# Binding a greasy helical face of a YgjV family protein

The site on this YgjV family protein from Enterobacteriaceae is mostly a helical surface of leucine, isoleucine and phenylalanine, with arginine and glutamine at one end. Hydrocarbon surfaces give a binder plenty to bury but little sense of direction, while charged and polar groups are particular about their neighbours. A binder has to accommodate both chemistries at once.

The target sequence is: MTPFFLSQILAGLSFGLDLLAFQFIRRQRSLLTLACSTSLLAFHFWLLGENSACGLMALAASRYLLAIVTTSQRVKGGFLCASVLCSELTWQHPTDVFPLAGSLLMTIAAFQPTAAGLRLITLGGSLCWLINNVLAGSPMAIVMEGTFMLSTLVSYWRLKRGVAVGG

The starting design, an 82-residue helical minibinder, is: DLMGIALFFRIILEVFADMVEDDELSEEGKEIARGILNLMDEAYDVMISALEEEEEKSEETEEAIEMFREMKERVQELIEQV

Backbone model:
Amino acid sequence: MTPFFLSQILAGLSFGLDLLAFQFIRRQRSLLTLACSTSLLAFHFWLLGENSACGLMALAASRYLLAIVTTSQRVKGGFLCASVLCSELTWQHPTDVFPLAGSLLMTIAAFQPTAAGLRLITLGGSLCWLINNVLAGSPMAIVMEGTFMLSTLVSYWRLKRGVAVGG
Amino acid sequence: DLMGIALFFRIILEVFADMVEDDELSEEGKEIARGILNLMDEAYDVMISALEEEEEKSEETEEAIEMFREMKERVQELIEQV
């Protein structure tokens, strides 16, 4: 049994947990579910040998856990710095720019003041992570990110459609 | 570190179990939860199979196999609840 097969099972678990997170009403439960999901995905990247993606995804899990107790702007700055440091320490090849860019954009998106800005920056981050998942050769992670991007795009389009109709 | 990996999976399972037992889920959510539980069971089977194929099994390896078997039992209990 190869590590690749286990990594795909873990990516599938992460995908299921992402879907489940939106079923919970309580913010704390959703964030905890997402922390579990990202922790499993970090392990999936570790099994694939993608150390930067692993580290950055582990930071995302930490961000979800911390978001249960705080929404401070200083937390944003801290995670941006940690992401850059993690990328520097785990840098293996030039394509590691994609998980770094994705992590930075997702962190910035979480603190956007507008729904449109949040969705646009999230789409940019998702694209970076999608490119990383293609390069890592993880079919389940590609499906996960593609589904998330499509959901975000539909949400953005609905927001713009609502504004246009109103106006 | 084999025992660290087993502990990681156990923590994930117990966190998930607490959320499922909270009975907050819709019917769609319960269906997703059952899918997740089946995947956990499959992940544990993969780990057990890999560990059992070792020619020389340390005490750590035997403990890890037992941990994954206990996790499978817990998963089966949760499937019956959902």

All structures and binding effects described here are computed, and none is measured.

Binder helix 1 lies along the target from R29 to F43, helix 2 follows the target's N-terminal helix, and the loop between them meets target Q23, F24 and R26. Each round makes one or more substitutions in the incumbent, the best design so far. Substitutions always refer to the binder.

## Helix 2 and the connecting loop

Round 1 enters L39I, and the predicted verdict is an impaired binder. Binder L39 rests against target G12 and L13, whereas isoleucine reaches only L13. Further along the helix, binder E42 loses target I9 and binder V46 loses target L6. Leucine branches farther from the backbone, which may help it fill the hollow over a glycine in this setting.

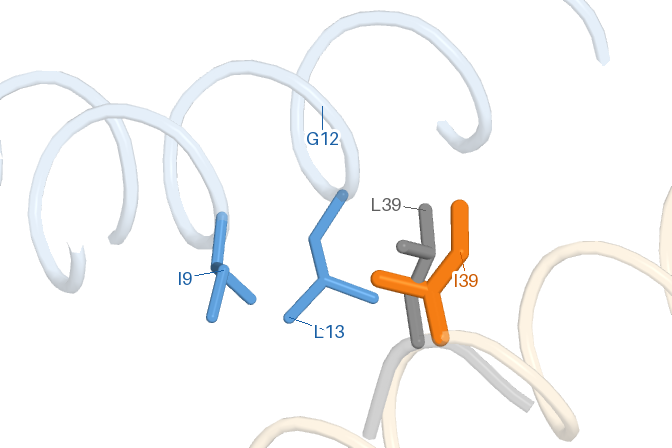
Binder L39I beside target I9, G12 and L13, with the old side chain in gray, the new one in orange and target residues in blue. Each close-up shows one of several predicted models, with close polar atoms joined by dashes; a bond that most other predictions lack is treated as absent in the text.

In round 2, the predicted affinity of the G29A and L39I variant comes out far behind the incumbent's. Binder G29 originally just grazes target L20 and Q23. The variant cannot be placed reliably on the target, so there are no new contacts to explain why the pair fares so poorly.

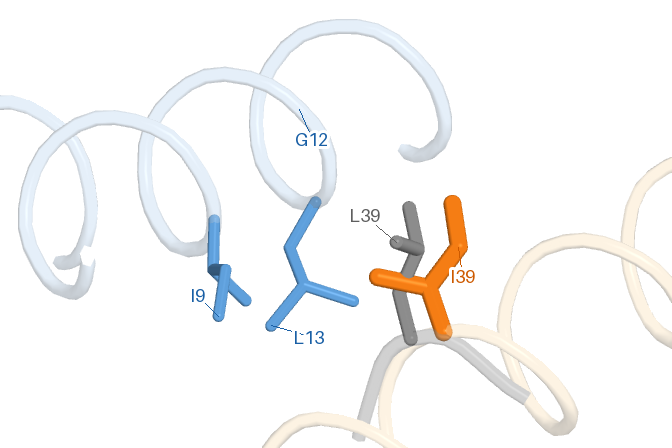
Binder L39I with target I9, G12 and L13.

Round 3 evaluates M19K, E24L and E28Q, and the result is expected to bind much more loosely. In the incumbent, binder M19 lies against target F24, R29 and T33, binder E24 pairs with target R26, and binder E28 brushes target Q23. No dependable complex emerges for the variant. Adding a lysine and removing two acids near arginines is plausibly unfavorable, though the blame cannot be divided. The starting design stays.

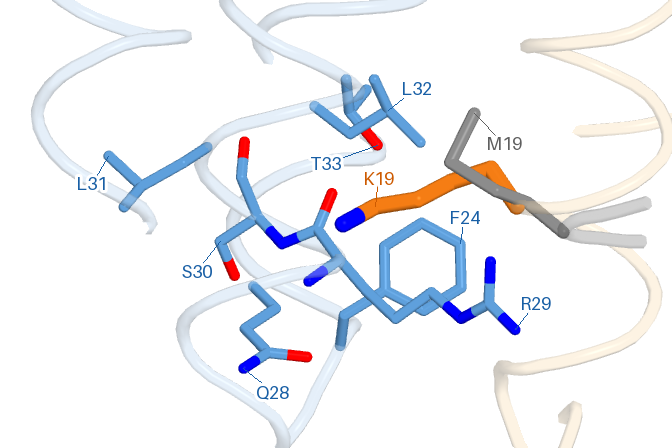
Binder M19K, laid onto the earlier design's pose, near target F24, R29, L32 and T33.

What F9L and A43L do to predicted binding in round 4 is strengthen it. Binder F9 contacts target L10 and F43, while the smaller leucine only skims target L40. Meanwhile binder position 43, where alanine hardly reaches the surface, now settles against target L6, I9 and L10. The new aliphatic packing probably outweighs the lost ring, although neither substitution is tested alone. Both are carried forward.

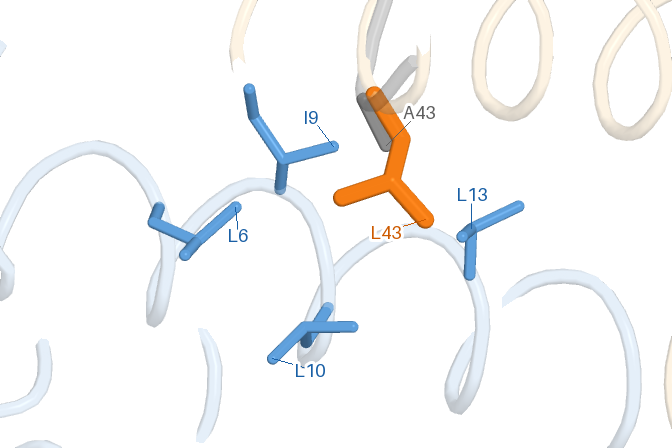
Binder A43L among target L6, I9, L10 and L13.

Round 5 brings E24V, and the computed verdict is a severely impaired binder. Binder E24 forms a salt bridge with target R26 and hydrogen bonds to the backbone of target I25 and R26. Valine is short, has no carboxylate and keeps no lasting contact. As a lone substitution, this is good evidence that the glutamate anchors the loop in the model.

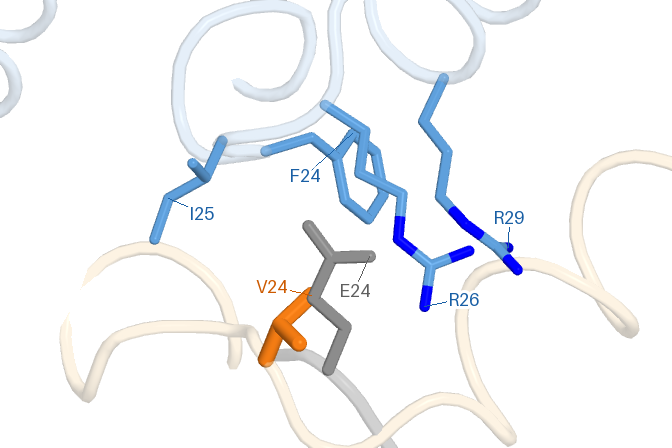
Binder E24V near target F24, I25, R26 and R29.

## The periphery and the face of helix 2

With D1S in round 6, modelled affinity comes out ahead of the incumbent's, and the serine is kept. Neither residue makes a persistent contact with the target from the binder's N-terminus, so the interface does not explain the gain.

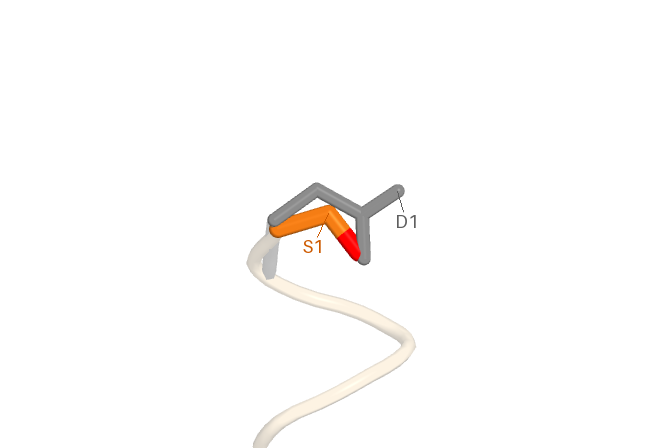
Binder D1S, with no target residue close enough to be drawn.

Round 7 tests G29A, L39I and I79R, giving a binder predicted to be tighter than the incumbent. Binder A29 now sits against target Q23, binder I39 again touches target L13 but not G12, and position 79 on helix 3 has no stable target contact before or after. Binder D18 regains a salt bridge to target R29 that had faded since the start. Binder F16, L25 and S26 lose their respective contacts with target L17, L20 and Q23.

Two of these substitutions fare very badly in round 2. The difference could lie in I79R or in the F9L, A43L and D1S background, and the contacts do not settle which. All three new substitutions join the incumbent.

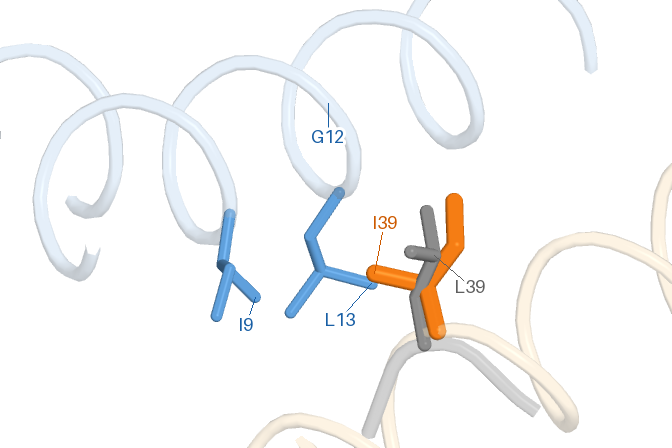
Binder L39I alongside target I9, G12 and L13.

## Helix 1 and its neighbours

In round 8, the computed effect of F8I and E42L is to leave binding about as it is, and the incumbent stays. Binder F8 covers target S39 and L40, which isoleucine fails to hold, while binder L42 lies more firmly on target I9 than the glutamate does. Binder I36 gains target L13, but the salt bridges from binder D18 to target R29 and from binder D22 to target R26 drop out. Gains along helix 2 may offset the losses.

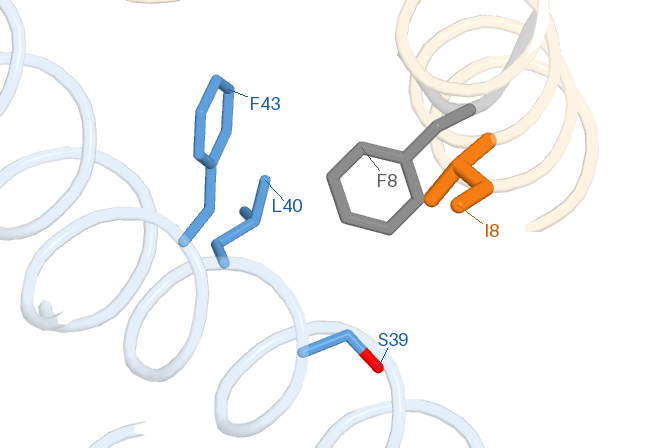
Binder F8I facing target S39, L40 and F43.

For I5M and I12T in round 9, the predicted verdict is a much poorer binder. Methionine preserves the contact of binder position 5 with target F43. Binder I12, however, is seated on target C36 and L40, and threonine only grazes target L17 and L40. The same salt bridges vanish as in round 8, and binder L25 leaves target F24. A smaller, hydroxyl-bearing side chain in a greasy patch is the likelier culprit, though it is not isolated.

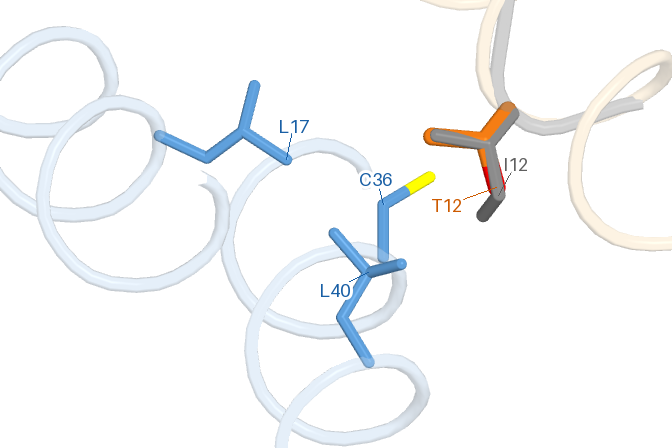
Binder I12T with target L17, C36 and L40.

The expected affinity of round 10's F16L and M19Y variant comes out about even, so neither is kept. Leucine at binder position 16 retains little of the phenylalanine's contact with target L20. Binder Y19 reaches that leucine, keeps the methionine's contacts with target F24 and R29, and hydrogen bonds to target T33 and the R29 backbone. Tyrosine seems suited to this boundary between greasy and polar surface, but binder D22 loses its bridge to target R26 and its packing against target R29.

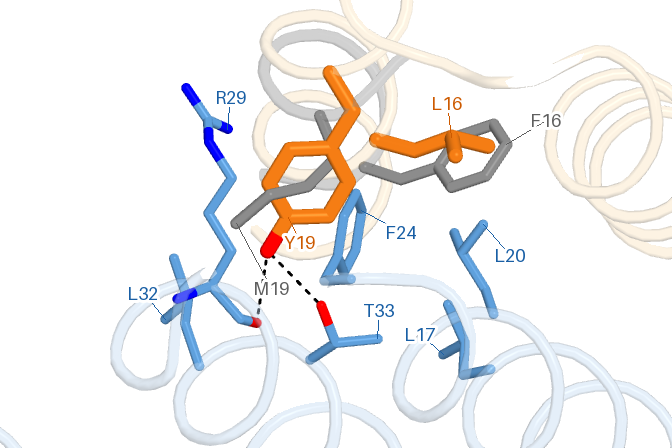
Binder M19Y and F16L among target L17, L20, F24, R29 and T33.

## Around target L20 and Q23

Round 11 examines L9M and A29F, and the model makes this a far looser binder, with no trustworthy bound arrangement. In the incumbent, binder L9 only brushes target L10 and L40, whereas binder A29 is already up against target Q23. A phenyl ring may not fit where a methyl group does, though the methionine could contribute too.

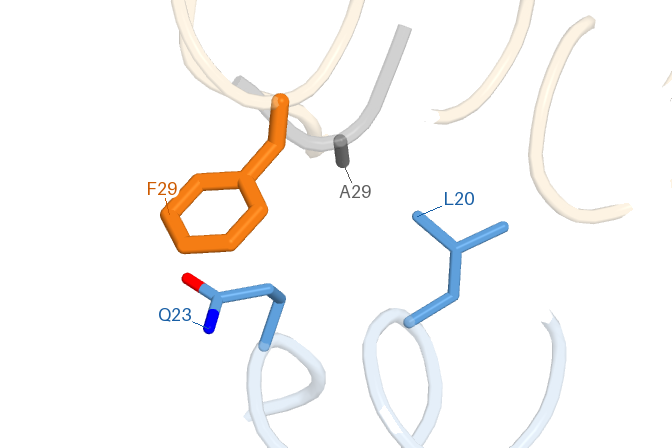
Binder A29F beside target L20 and Q23.

What F16Y and I36V do in round 12 is weaken predicted binding. Binder Y16 keeps target L20 and adds L17. Binder I36 spans target G16, L17 and L20, but valine, a carbon smaller, retains only G16. The bridges from binder D18 to target R29 and binder D22 to target R26 also go. Since round 8 loses those without a net cost, the shorter reach at position 36 is the more persuasive explanation, although the new hydroxyl may also be unwelcome.

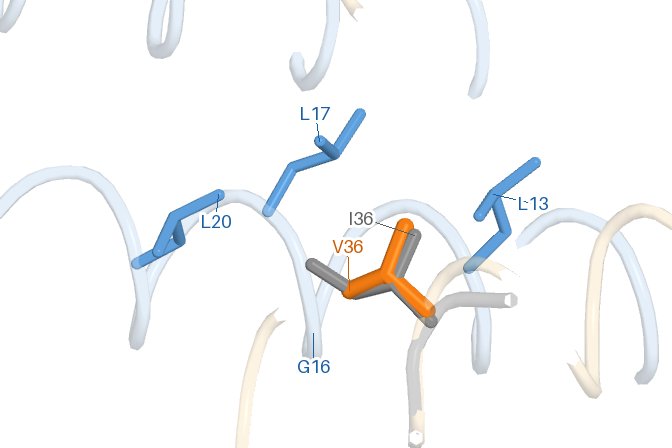
Binder I36V with target L13, G16, L17 and L20.

Round 13 enters L25N, A29G and I32V, for a computed verdict of greatly impaired binding. In the incumbent, binder L25 meets target F24, binder A29 meets target Q23, and binder I32 lies across target L19, L20 and Q23. Each substitution removes nonpolar surface from the same neighbourhood, which may be why the variant finds no convincing seat.

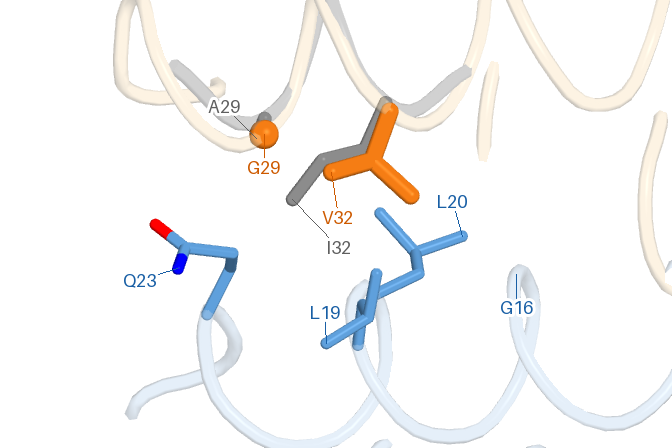
Binder I32V and A29G, laid onto the earlier design's pose, near target G16, L19, L20 and Q23.

## The two ends of the interface

In round 14, the predicted affinity with M19Y, M40Q and A50W is roughly level with the incumbent's. Binder Y19 again adds hydrogen bonds to target T33 and the R29 backbone, and binder Q40 touches target L13 as the methionine does. Binder W50 reaches target P3 and L6, where alanine only skims target M1, while binder D18 loses target R29. The added contacts bring no net gain, and nothing is carried forward.

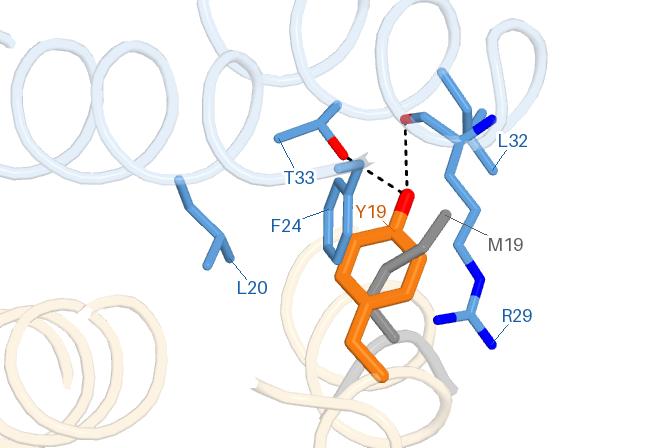
Binder M19Y among target L20, F24, R29, L32 and T33.

Round 15 evaluates V46A, which is expected to bind about as tightly as the incumbent. Alanine keeps target M1 but gives up target I9, and the bridge from binder D18 to target R29 again disappears. Neither contact seems essential, perhaps because binder L43 and D22 also serve those target residues. Valine stays.

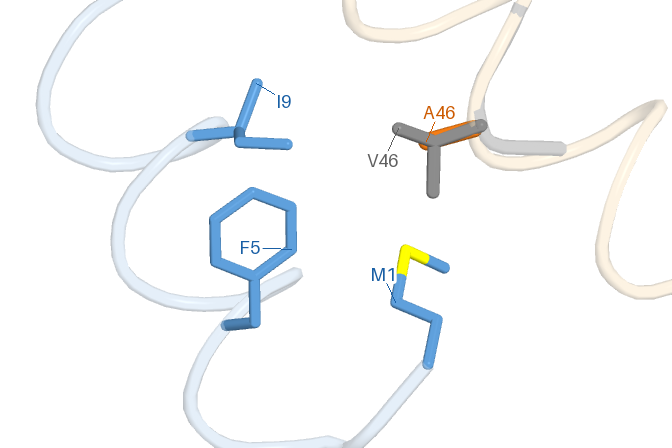
Binder V46A near target M1, F5 and I9.

The modelled effect of F16G, E28R and L43G in round 16 is to weaken binding sharply, leaving no credible complex. The glycines strip away binder side chains that cover target L20 (from position 16) and target I9 and L10 (from position 43), and they may loosen both helices. E28R also reverses a charge beside target Q23. Any of these could contribute.

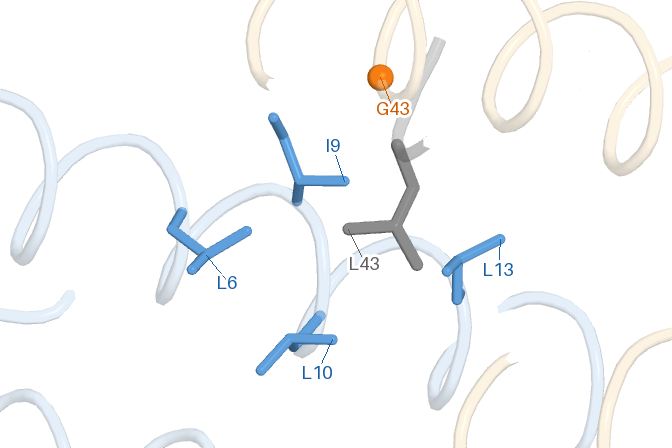
Binder L43G with target L6, I9, L10 and L13.

## The loop and its flanking helices

Round 17 brings F8L and S26Q, and the predicted verdict is a much weaker binder. Binder L8 only grazes target S39, where phenylalanine covers both S39 and L40. Binder Q26 loses the serine's light touch on target Q23, and binder V46 slips off target I9. Losing the ring is tolerated in round 8, so either E42L compensates there, or the leucine or glutamine here carries a cost of its own.

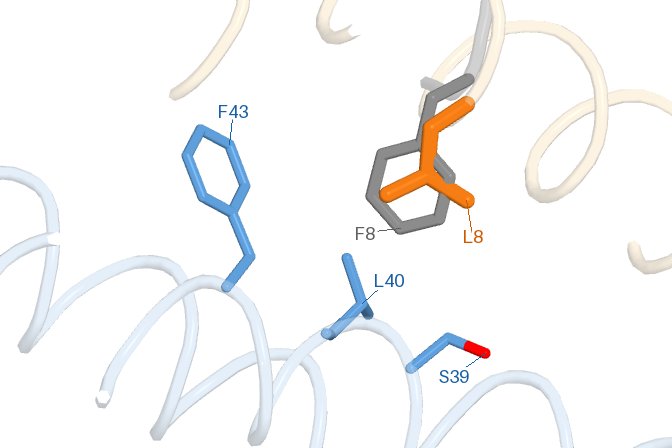
Binder F8L facing target S39, L40 and F43.

With D22E and I32V in round 18, computed affinity falls far behind the incumbent's. Binder D22 bridges target R26 and R29, while the longer glutamate pairs only with R29, as binder D23 now does too. Binder V32 keeps target L19 and L20 but loses Q23, and binder L25 parts from target F24. This suggests a loop that sits less well despite its unchanged charge, though neither substitution can be singled out.

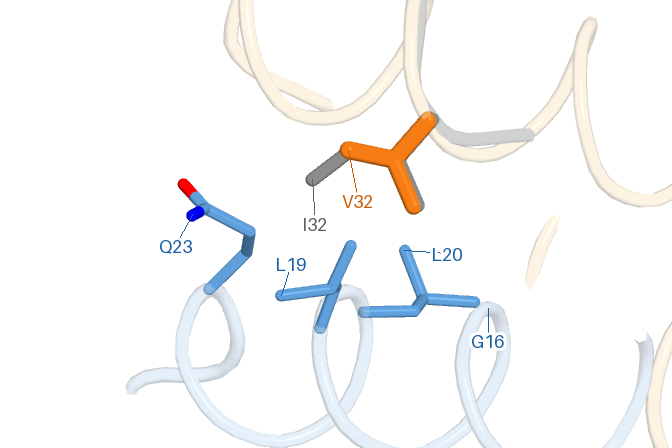
Binder I32V beside target G16, L19, L20 and Q23.

## The whole interface

The best design is the incumbent from round 7, carrying D1S, F9L, G29A, L39I, A43L and I79R. It is predicted to bind far better than the starting design, and its interface is modelled with confidence.

Its sequence is: SLMGIALFLRIILEVFADMVEDDELSEEAKEIARGILNIMDELYDVMISALEEEEEKSEETEEAIEMFREMKERVQELREQV

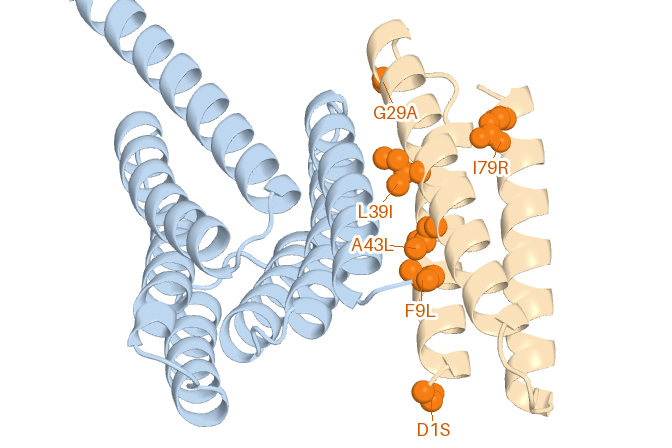
The whole final complex, with the target in pale blue, the binder in pale orange and side chains that differ from the start as orange spheres.

The predictions favor a continuous hydrophobic face on two helices. Binder I5, F8, I12 and V15 cover the target from L32 to F43, binder F16, I32 and I36 surround target L20, and binder L43 reaches target I9 and L10. Full-sized nonpolar side chains appear preferable at binder positions 12, 32, 36 and 43, though that evidence comes from combined substitutions. Position 29 seems to want a small residue, position 19 accepts methionine or tyrosine in the combinations tried, position 46 tolerates alanine, and the choice at 39 appears to depend on its background.

At the polar end, the predictions favor an acidic loop, most clearly binder E24 against target R26, with binder D22 between the target's arginines and binder L25 on target F24. They argue against replacing that glutamate with a hydrophobic residue and, more tentatively, against positive charge near the arginines, a large ring at binder position 29, and glycine or small polar side chains in the middle of the hydrophobic face.